Designing a nanobody against the UPF0250 protein MESMUL_06280

The target, from Sutterellaceae, is this protein or one domain of it: MASSDSEKLLKFPSLFPIKVVGVAREGFTSEIHACVLDLVPDFDPESLENRLSSKGNYQSVTVRVIAQSQEHLDQIYLALNKIDGVKFIL

The starting nanobody is: QVQLQESGGGLEQPGGSLRLSCATSGVSFTDTNMGWYRQAPGKQRELVATFFVGGRIKYADFVEGRFTISRDNAKNTVYLQMNGLRPEDTAVYYCHADVFDDEELILASYWGQGTQVTVSS

This is the structural model for those sequences.
């Protein structure tokens, strides 16, 4: 079945770069950091990257997490989406 | 310039199969969510499946395990394998791209021209 491409069959554990984009605000990065630490206790905080959009209205925070399973990855996405001001996650 | 070109549509019998292809140019799968939408006559365009940047996949409930989205990064092509076709699957199927604009931190949507899928009753 051609649908078994490597992109469809995610391997676990694996490193996933997750980019969270939201409305720029004080505390956005720290809330994302805390959320990730709760779900990924071995998260490397030095891997966290953030920056503002050109006009400063939006902010992105990239975290690189080792997800243990599809269920674990889904939990991380769900928790991040609940953070106030999140617009979308890549 | 982003271009999306669908192919593989056609006429099929109930229970049959079709494989749709979406050839892409001007996008990178590392910053683009790819998907398939469909629109039947007189209805609103509706999501069929999305292949997210990180590899997560989401299907609409009506798919019921019958369709499979996949991606070939080397060929810049996204597929929709459609099995167990039903008359209610008759629609124009559109390839869709949400391209991340890293400078403005927004998603920009692009659509293909569509490919007709017809399942006889």
């Amino acid at each position: 079945m051609a649908s078994s491409d490597s992109e469809k069959l995610l391997k676990f554990p694996s490193l996933f770069p997750i980019k969270v984009v939201g409305v720029a605000r004080e505390g956005f990065t720290s809330e994302i950091h805390a959320c990730v630490l709760d779900l990924v206790p071995d998260f490397d905080p030095e891997s966290l990257e953030n920056r503002l959009s050109s006009k400063g209205n939006y902010q992105s925070v990239t975290v690189r997490v080792i997800a243990q399973s599809q269920e674990h990855l889904d939990q991380i996405y769900l928790a991040l989406n609940k953070i106030d001001g999140v617009k979308f996650i890549l | 310039q982003v271009q999306l070109q669908e192919s593989g549509g056609g006429l099929e019998q109930p229970g049959g199969s079709l494989r749709l292809s979406c050839a892409t140019s001007g996008v990178s799968f590392t910053d683009t969510n790819m998907g398939w939408y469909r629109q039947a006559p007189g209805k609103q365009r509706e999501l069929v499946a999305t292949f997210f940047v990180g590899g997560r996949i989401k299907y609409a409930d009506f798919v019921e395990g019958r369709f499979t989205i996949s991606r070939d990064n080397a060929k810049n092509t996204v597929y929709l394998q459609m099995n167990g076709l039903r008359p209610e699957d008759t629609a124009v199927y559109y390839c869709h791209a949400d391209v991340f604009d890293d400078e403005e931190l927004i998603l920009a949507s692009y659509w293909g021209q569509g490919t007709q899928v017809t399942v006889s009753s």

The nanobody's CDR3 loop lies across the target's strands, meeting Lys19, Val21, Phe88, Leu90 and the stretch from Arg51 to Ser60, while CDR2 also reaches Leu90. All structures and binding changes here are computational predictions, not observations. Numbering runs sequentially along each chain, without an antibody scheme. Mutations are always in the nanobody, and each variant is compared with its parent, the best design so far.

1. Does mutating phenylalanine 100 to tyrosine and leucine 105 to methionine improve the fit? In CDR3, Phe100 rests on target Lys19, Val21, Phe88 and Leu90, and Leu105 on target Ser53, Tyr58, Gln59 and Ser60. Yes, predicted binding improves, and both mutations are kept. Tyr100 retains the ring's partners, while the longer Met105 adds target Arg51 and Leu52. This variant alone cannot say which mutation helps.

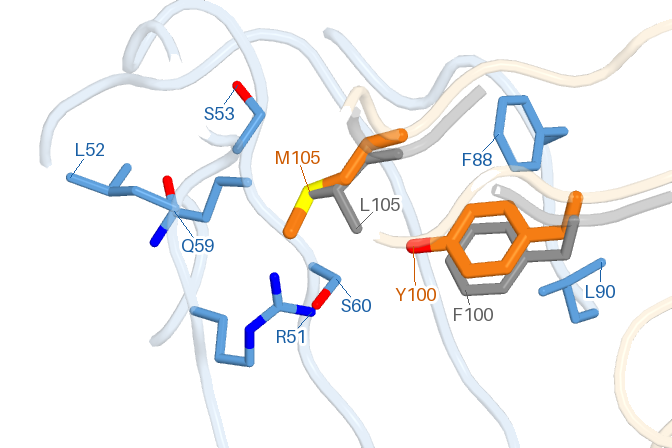
Phe100 to Tyr and Leu105 to Met near target Arg51, Leu52, Phe88 and Leu90, with old side chains gray, new ones orange and target residues blue. Only one of the repeated predictions is pictured each time, with dashes for its possible hydrogen bonds; the description keeps to bonds found in a majority of the models.

2. How should leucine 107 to isoleucine rank against the parent? Leu107, in CDR3, lies against target Phe88. It ranks far below in predicted binding. Ile107 adds target Tyr58 and Lys87, and nanobody Asp102 gains a salt bridge to target Lys19, so the contacts do not explain the drop. Branching next to the backbone may suit this position poorly.

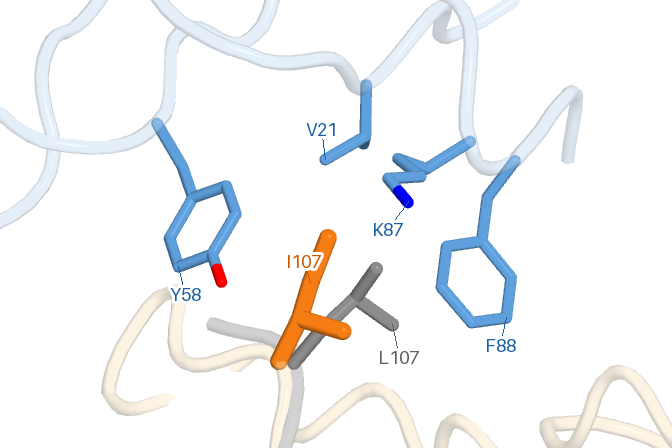
Leu107 to Ile near target Tyr58, Lys87 and Phe88, with the parent laid onto the new pose.

3. Would glutamate 103 to histidine be expected to mature affinity? Glu103, in CDR3, hydrogen-bonds through its backbone to target Ser54. No, predicted affinity erodes sharply. His103 keeps the bond between backbones and leans on that serine, but a second hydrogen bond disappears and the pose shifts. The ring or the lost charge may unsettle the loop.

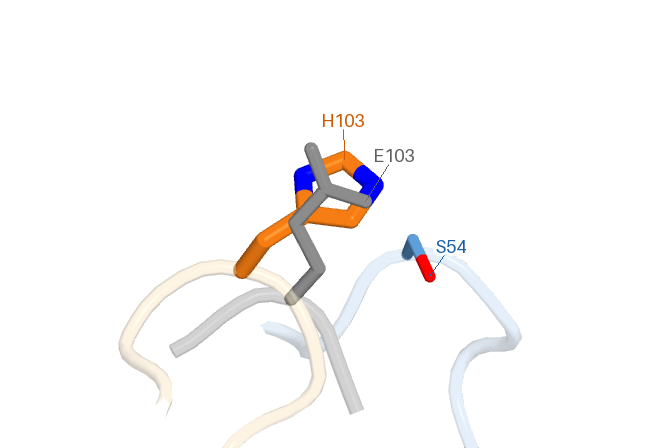
Glu103 to His beside target Ser54.

4. Does glutamate 104 to aspartate improve complementarity? Glu104, in CDR3, also hydrogen-bonds to target Ser54. No, predicted binding is about the same, and the parent stays. The shorter acid still makes the bond, so length seems to matter little.

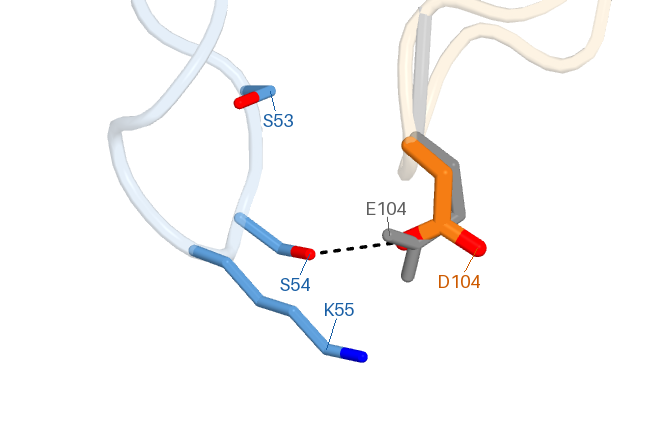
Glu104 to Asp near target Ser53, Ser54 and Lys55.

5. Where should glycine 54 to serine rank? Gly54, in CDR2, only grazes target Phe16 and Pro17. It ranks far above the parent in predicted binding and replaces it. The new serine contacts target Ile18 and hydrogen-bonds to target Tyr77. Nanobody Asn33 gains contact with target Leu90 and a hydrogen bond to the Ile89 backbone, though nanobody Asp102 loses its backbone bond to target Arg51. A small polar side chain probably fills a gap and helps seat the neighboring loop.

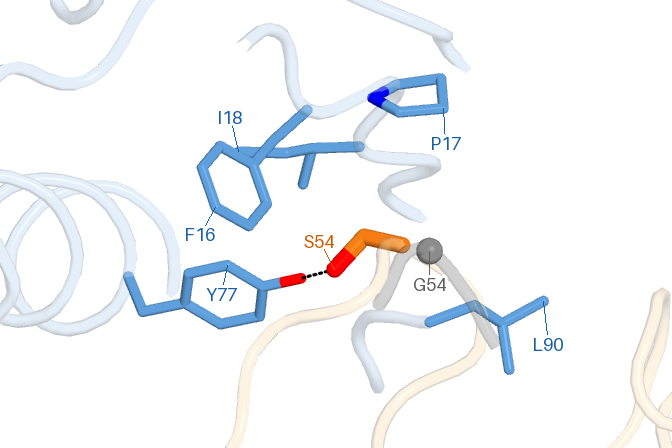
Gly54 to Ser near target Phe16, Ile18 and Tyr77.

6. Is tyrosine 100 to valine likely to mature affinity? Tyr100 spans target Lys19, Val21, Phe88 and Leu90. No, predicted affinity falls steeply. No reliable binding arrangement emerges, so the new contacts are unknown. Valine is probably too small to cover this largely hydrophobic patch.

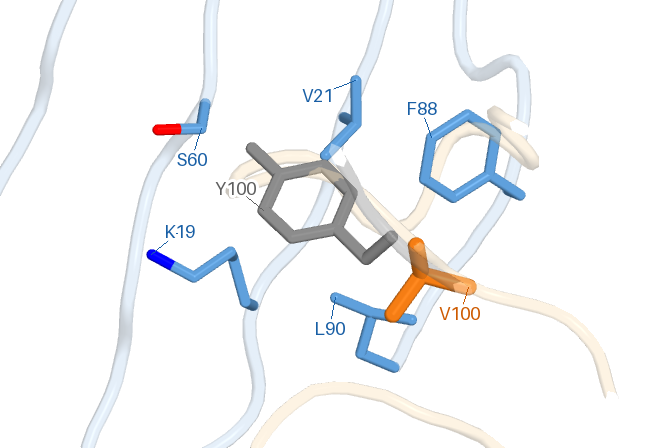
Tyr100 to Val near target Lys19, Val21, Phe88 and Leu90, with the variant laid onto the parent's pose.

7. Does leucine 107 to methionine improve the fit? Leu107 still rests on target Phe88. No, modelled binding hardly changes. Met107 also reaches target Leu90, and nanobody Asp102 gains bonds to target Lys19 and Arg51, without net benefit. Like leucine, methionine has no branch beside the backbone, which may explain why it is tolerated.

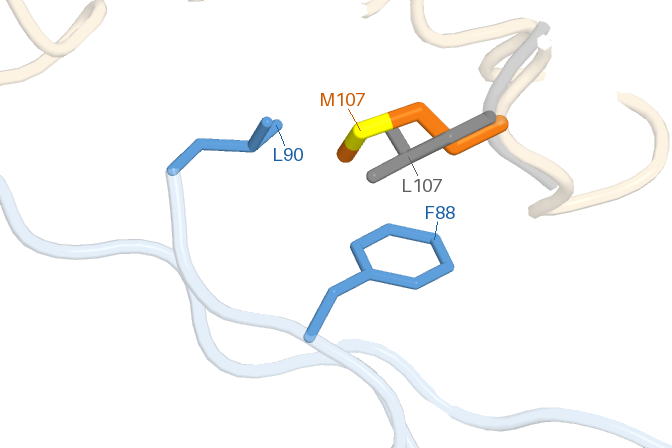
Leu107 to Met against target Phe88 and Leu90.

8. How should asparagine 33 to aspartate with aspartate 102 to glutamate rank? Asn33, in CDR1, bonds to the target's Ile89 backbone and touches Leu90, while Asp102, in CDR3, forms a salt bridge with target Arg51. The pair ranks far below the parent in predicted binding, and its placement is uncertain. Aspartate lacks asparagine's hydrogen-bond donor, and glutamate may misplace the salt bridge, but neither mutation can be singled out.

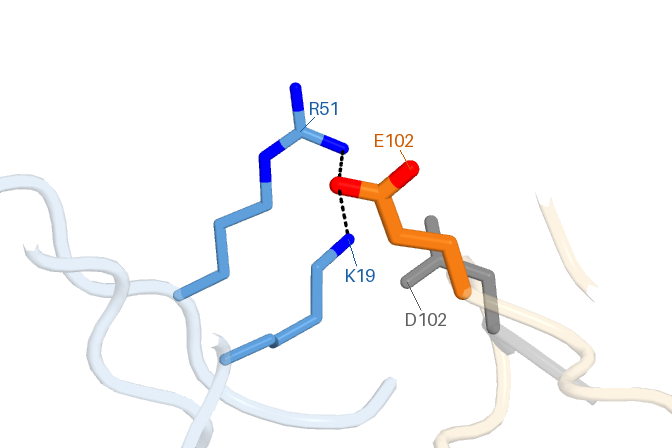
Asp102 to Glu near target Lys19 and Arg51.

9. Would phenylalanine 52 to valine mature affinity? Phe52, in CDR2, sits against target Tyr77 and Leu90. No, computed affinity drops heavily. Val52 reaches only Leu90, and nanobody Asn33 loses its hold on target Ile89 and Leu90. The ring seems needed to bridge the target's helix and strand.

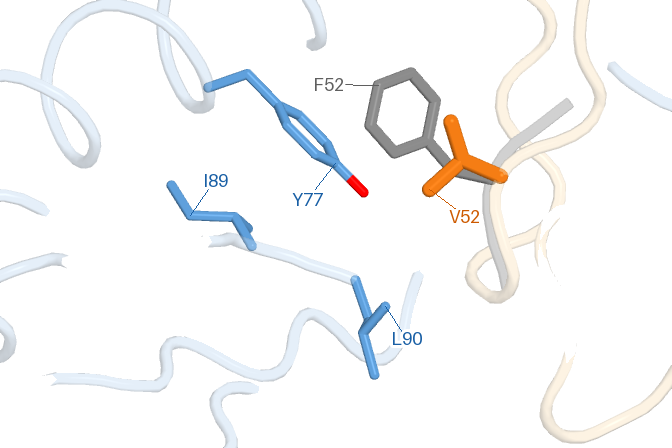
Phe52 to Val near target Tyr77, Ile89 and Leu90.

10. Does isoleucine 106 to threonine improve complementarity? Ile106, in CDR3, just brushes target Tyr58 and Phe88. No, predicted binding is essentially unchanged. Thr106 skims only Phe88, and a position this peripheral probably contributes little.

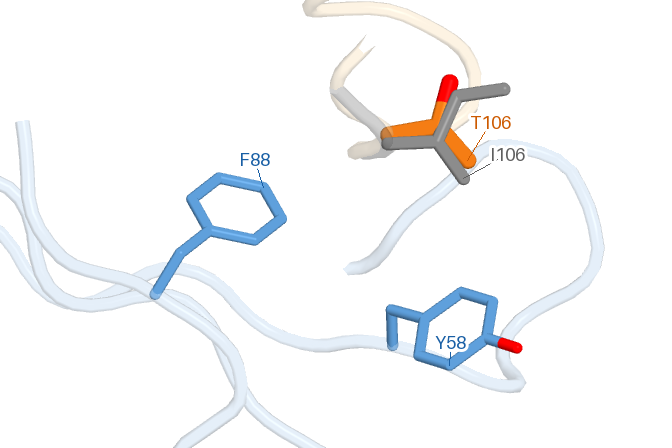
Ile106 to Thr near target Tyr58 and Phe88.

11. Where should arginine 56 to tyrosine rank? Arg56, in CDR2, lies along target Leu73 and Tyr77 and forms a salt bridge with target Asp74. It ranks above the parent in predicted binding and is carried forward. Tyr56 lies against all three and hydrogen-bonds to Asp74. Its ring likely covers this helix face better while preserving a polar link.

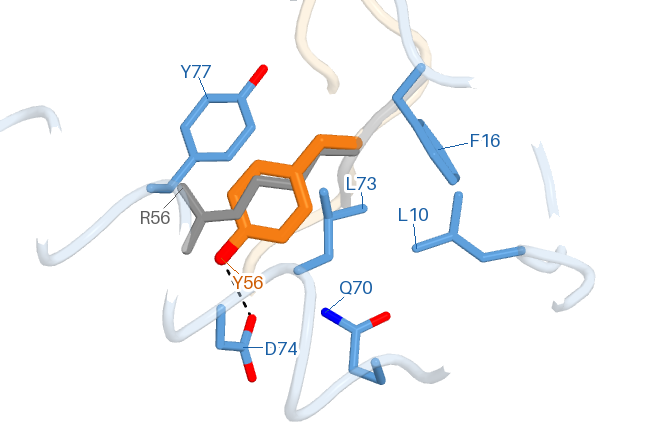
Arg56 to Tyr against target Leu73, Asp74 and Tyr77.

12. Would phenylalanine 52 to aspartate be an affinity-maturing change? Phe52 bridges target Tyr77 and Leu90. No, predicted affinity erodes severely. Asp52 scarcely reaches those residues or Ile89, although nanobody Ser54 gains contact with target Pro17. A short, charged group is probably a poor match for this hydrophobic surface.

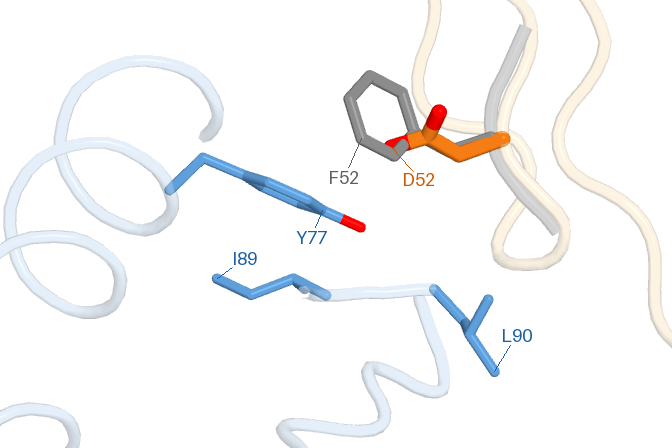
Phe52 to Asp near target Tyr77, Ile89 and Leu90.

13. Does serine 54 to tryptophan with isoleucine 106 to threonine improve the fit? Nanobody Ser54 hydrogen-bonds to target Tyr77, and Ile106 brushes target Tyr58 and Phe88. No, predicted binding worsens. Trp54 touches target Phe16, Ile18, Leu73, Ile89 and Leu90 but gives up the hydrogen bond, and nanobody Ile57 loses its backbone bond to target Gln70. Thr106 again only skims Phe88 and was neutral alone, so the bulky tryptophan is the likelier cause.

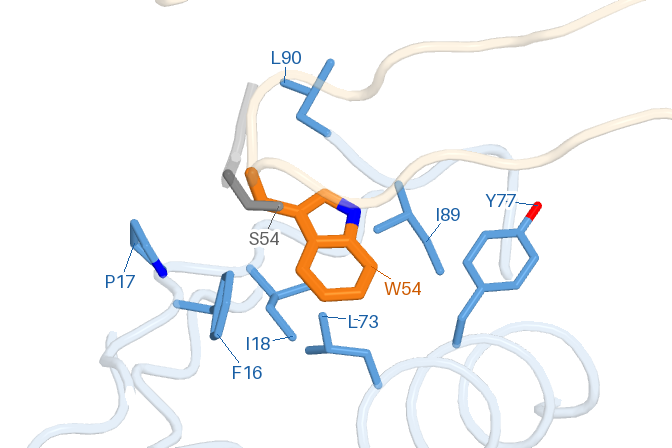
Ser54 to Trp among target Phe16, Ile18, Leu73, Tyr77 and Leu90.

14. How should isoleucine 57 to threonine rank? Ile57, in CDR2, touches target Leu10 and bonds through its backbone to target Gln70. It ranks about level with the parent in predicted binding. Thr57 keeps the bond but loses Leu10, while framework Arg19, Ser70 and Tyr79 pick up target Glu7. These changes may offset each other.

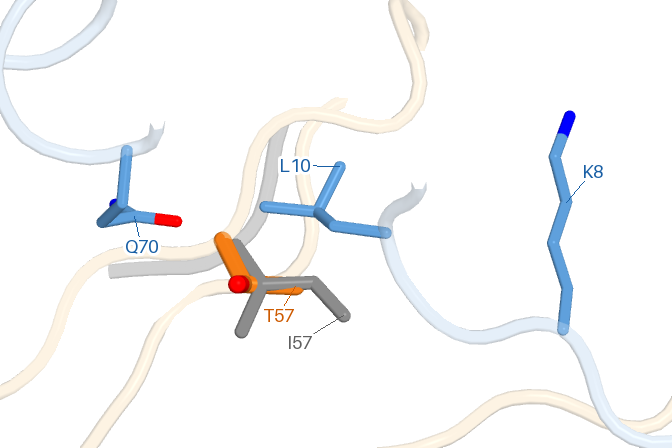
Ile57 to Thr near target Leu10 and Gln70.

15. Would glutamate 104 to methionine mature affinity? Glu104 hydrogen-bonds to target Ser54. No, computed affinity stays roughly flat. Met104 only grazes target Ser53, Ser54 and Tyr58, while nanobody Glu103 settles against that same Ser54. The lost hydrogen bond appears dispensable.

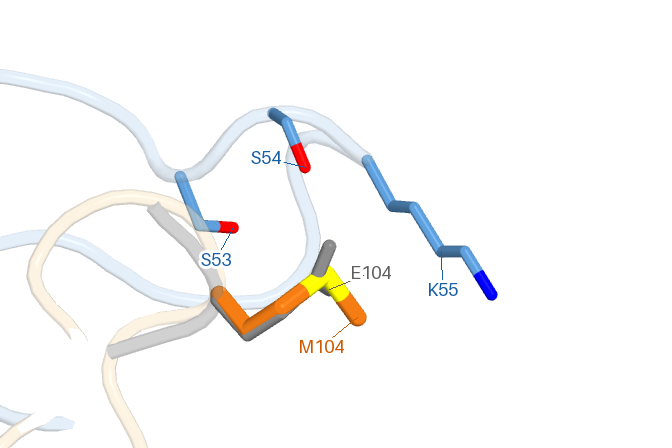
Glu104 to Met near target Ser53, Ser54 and Lys55.

16. Does returning methionine 105 to leucine improve complementarity? Met105 contacts target Arg51 to Ser53 and Tyr58 to Ser60. No, predicted binding stays about the same. Leu105 keeps all but Arg51, and nanobody Glu103 loses one hydrogen bond to target Ser54. This suggests that Tyr100 supplied the first variant's gain, though the parent has changed since.

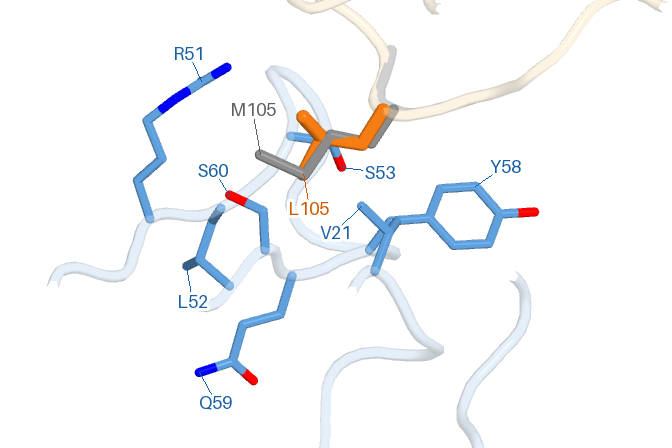
Met105 to Leu near target Arg51, Leu52, Ser53 and Tyr58.

17. Where should phenylalanine 51 to leucine rank? Phe51, in CDR2, leans on target Glu7. It ranks roughly level with the parent in modelled binding. Leu51 makes no consistent target contact, so the ring's contact probably adds little.

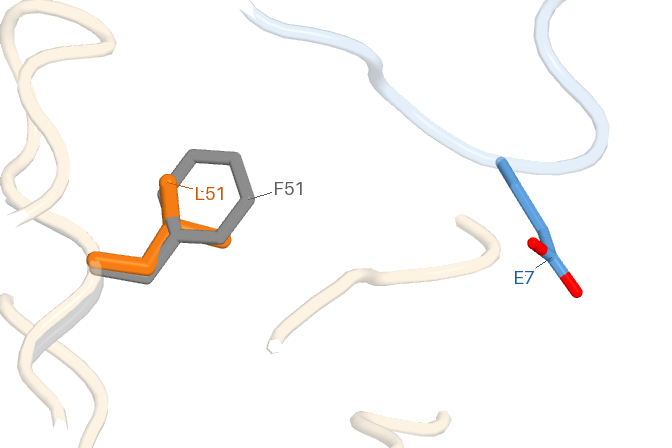
Phe51 to Leu near target Glu7.

18. Would phenylalanine 52 to tyrosine mature affinity? Phe52 rests on target Tyr77 and Leu90. No, predicted affinity holds about steady, and the parent stays. Tyr52 keeps both contacts and adds target Ile89. Together with the valine and aspartate variants, this points to the aromatic ring as what matters.

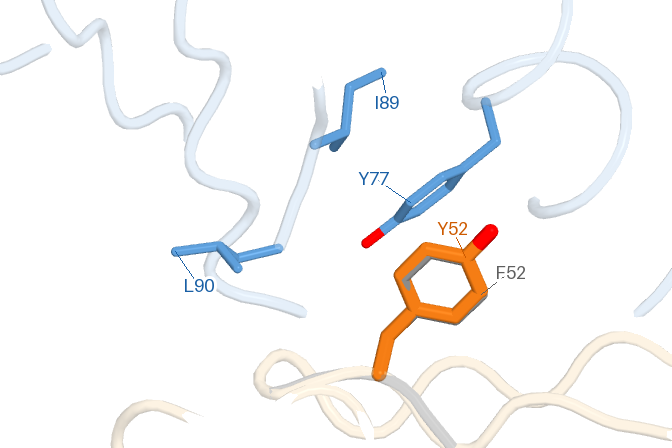
Phe52 to Tyr against target Tyr77, Ile89 and Leu90.

The best design is variant 11, which carries Ser54, Tyr56, Tyr100 and Met105. It is predicted to bind far better than the starting nanobody, with a confidently modelled interface.

Its sequence is: QVQLQESGGGLEQPGGSLRLSCATSGVSFTDTNMGWYRQAPGKQRELVATFFVSGYIKYADFVEGRFTISRDNAKNTVYLQMNGLRPEDTAVYYCHADVYDDEEMILASYWGQGTQVTVSS

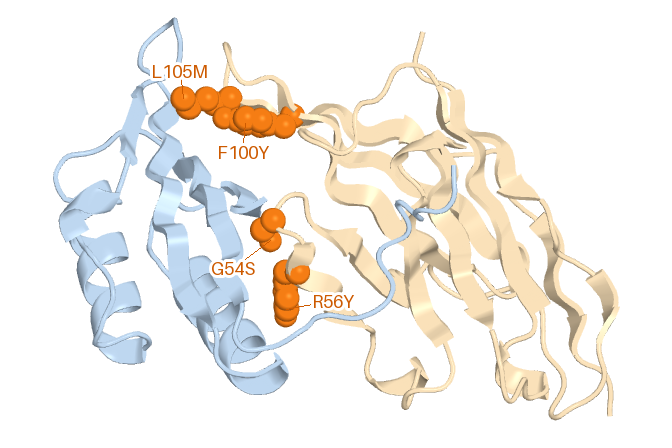
The final complex, with the target pale blue, the nanobody pale orange and the side chains that differ from the start as orange spheres.

The predictions favor aromatic rings on both sides of target Leu90: one at nanobody position 100, reaching target Lys19, Val21 and Phe88, and one at 52, reaching target Tyr77. Along the target's helix, they favor a small hydrogen-bonding serine at nanobody position 54 and a tyrosine at 56 for target Leu73, Asp74 and Tyr77. Leucine or methionine serves at both 105 and 107, while 51, 57, 104 and 106 tolerate the substitutions tried.

They disfavor small side chains at 52 or 100, isoleucine at 107, histidine in place of Glu103 and probably bulk at 54. Asn33 and Asp102 are best retained, since changing them together is predicted to be very costly. On this target, extra contacts alone do not mean better predicted binding.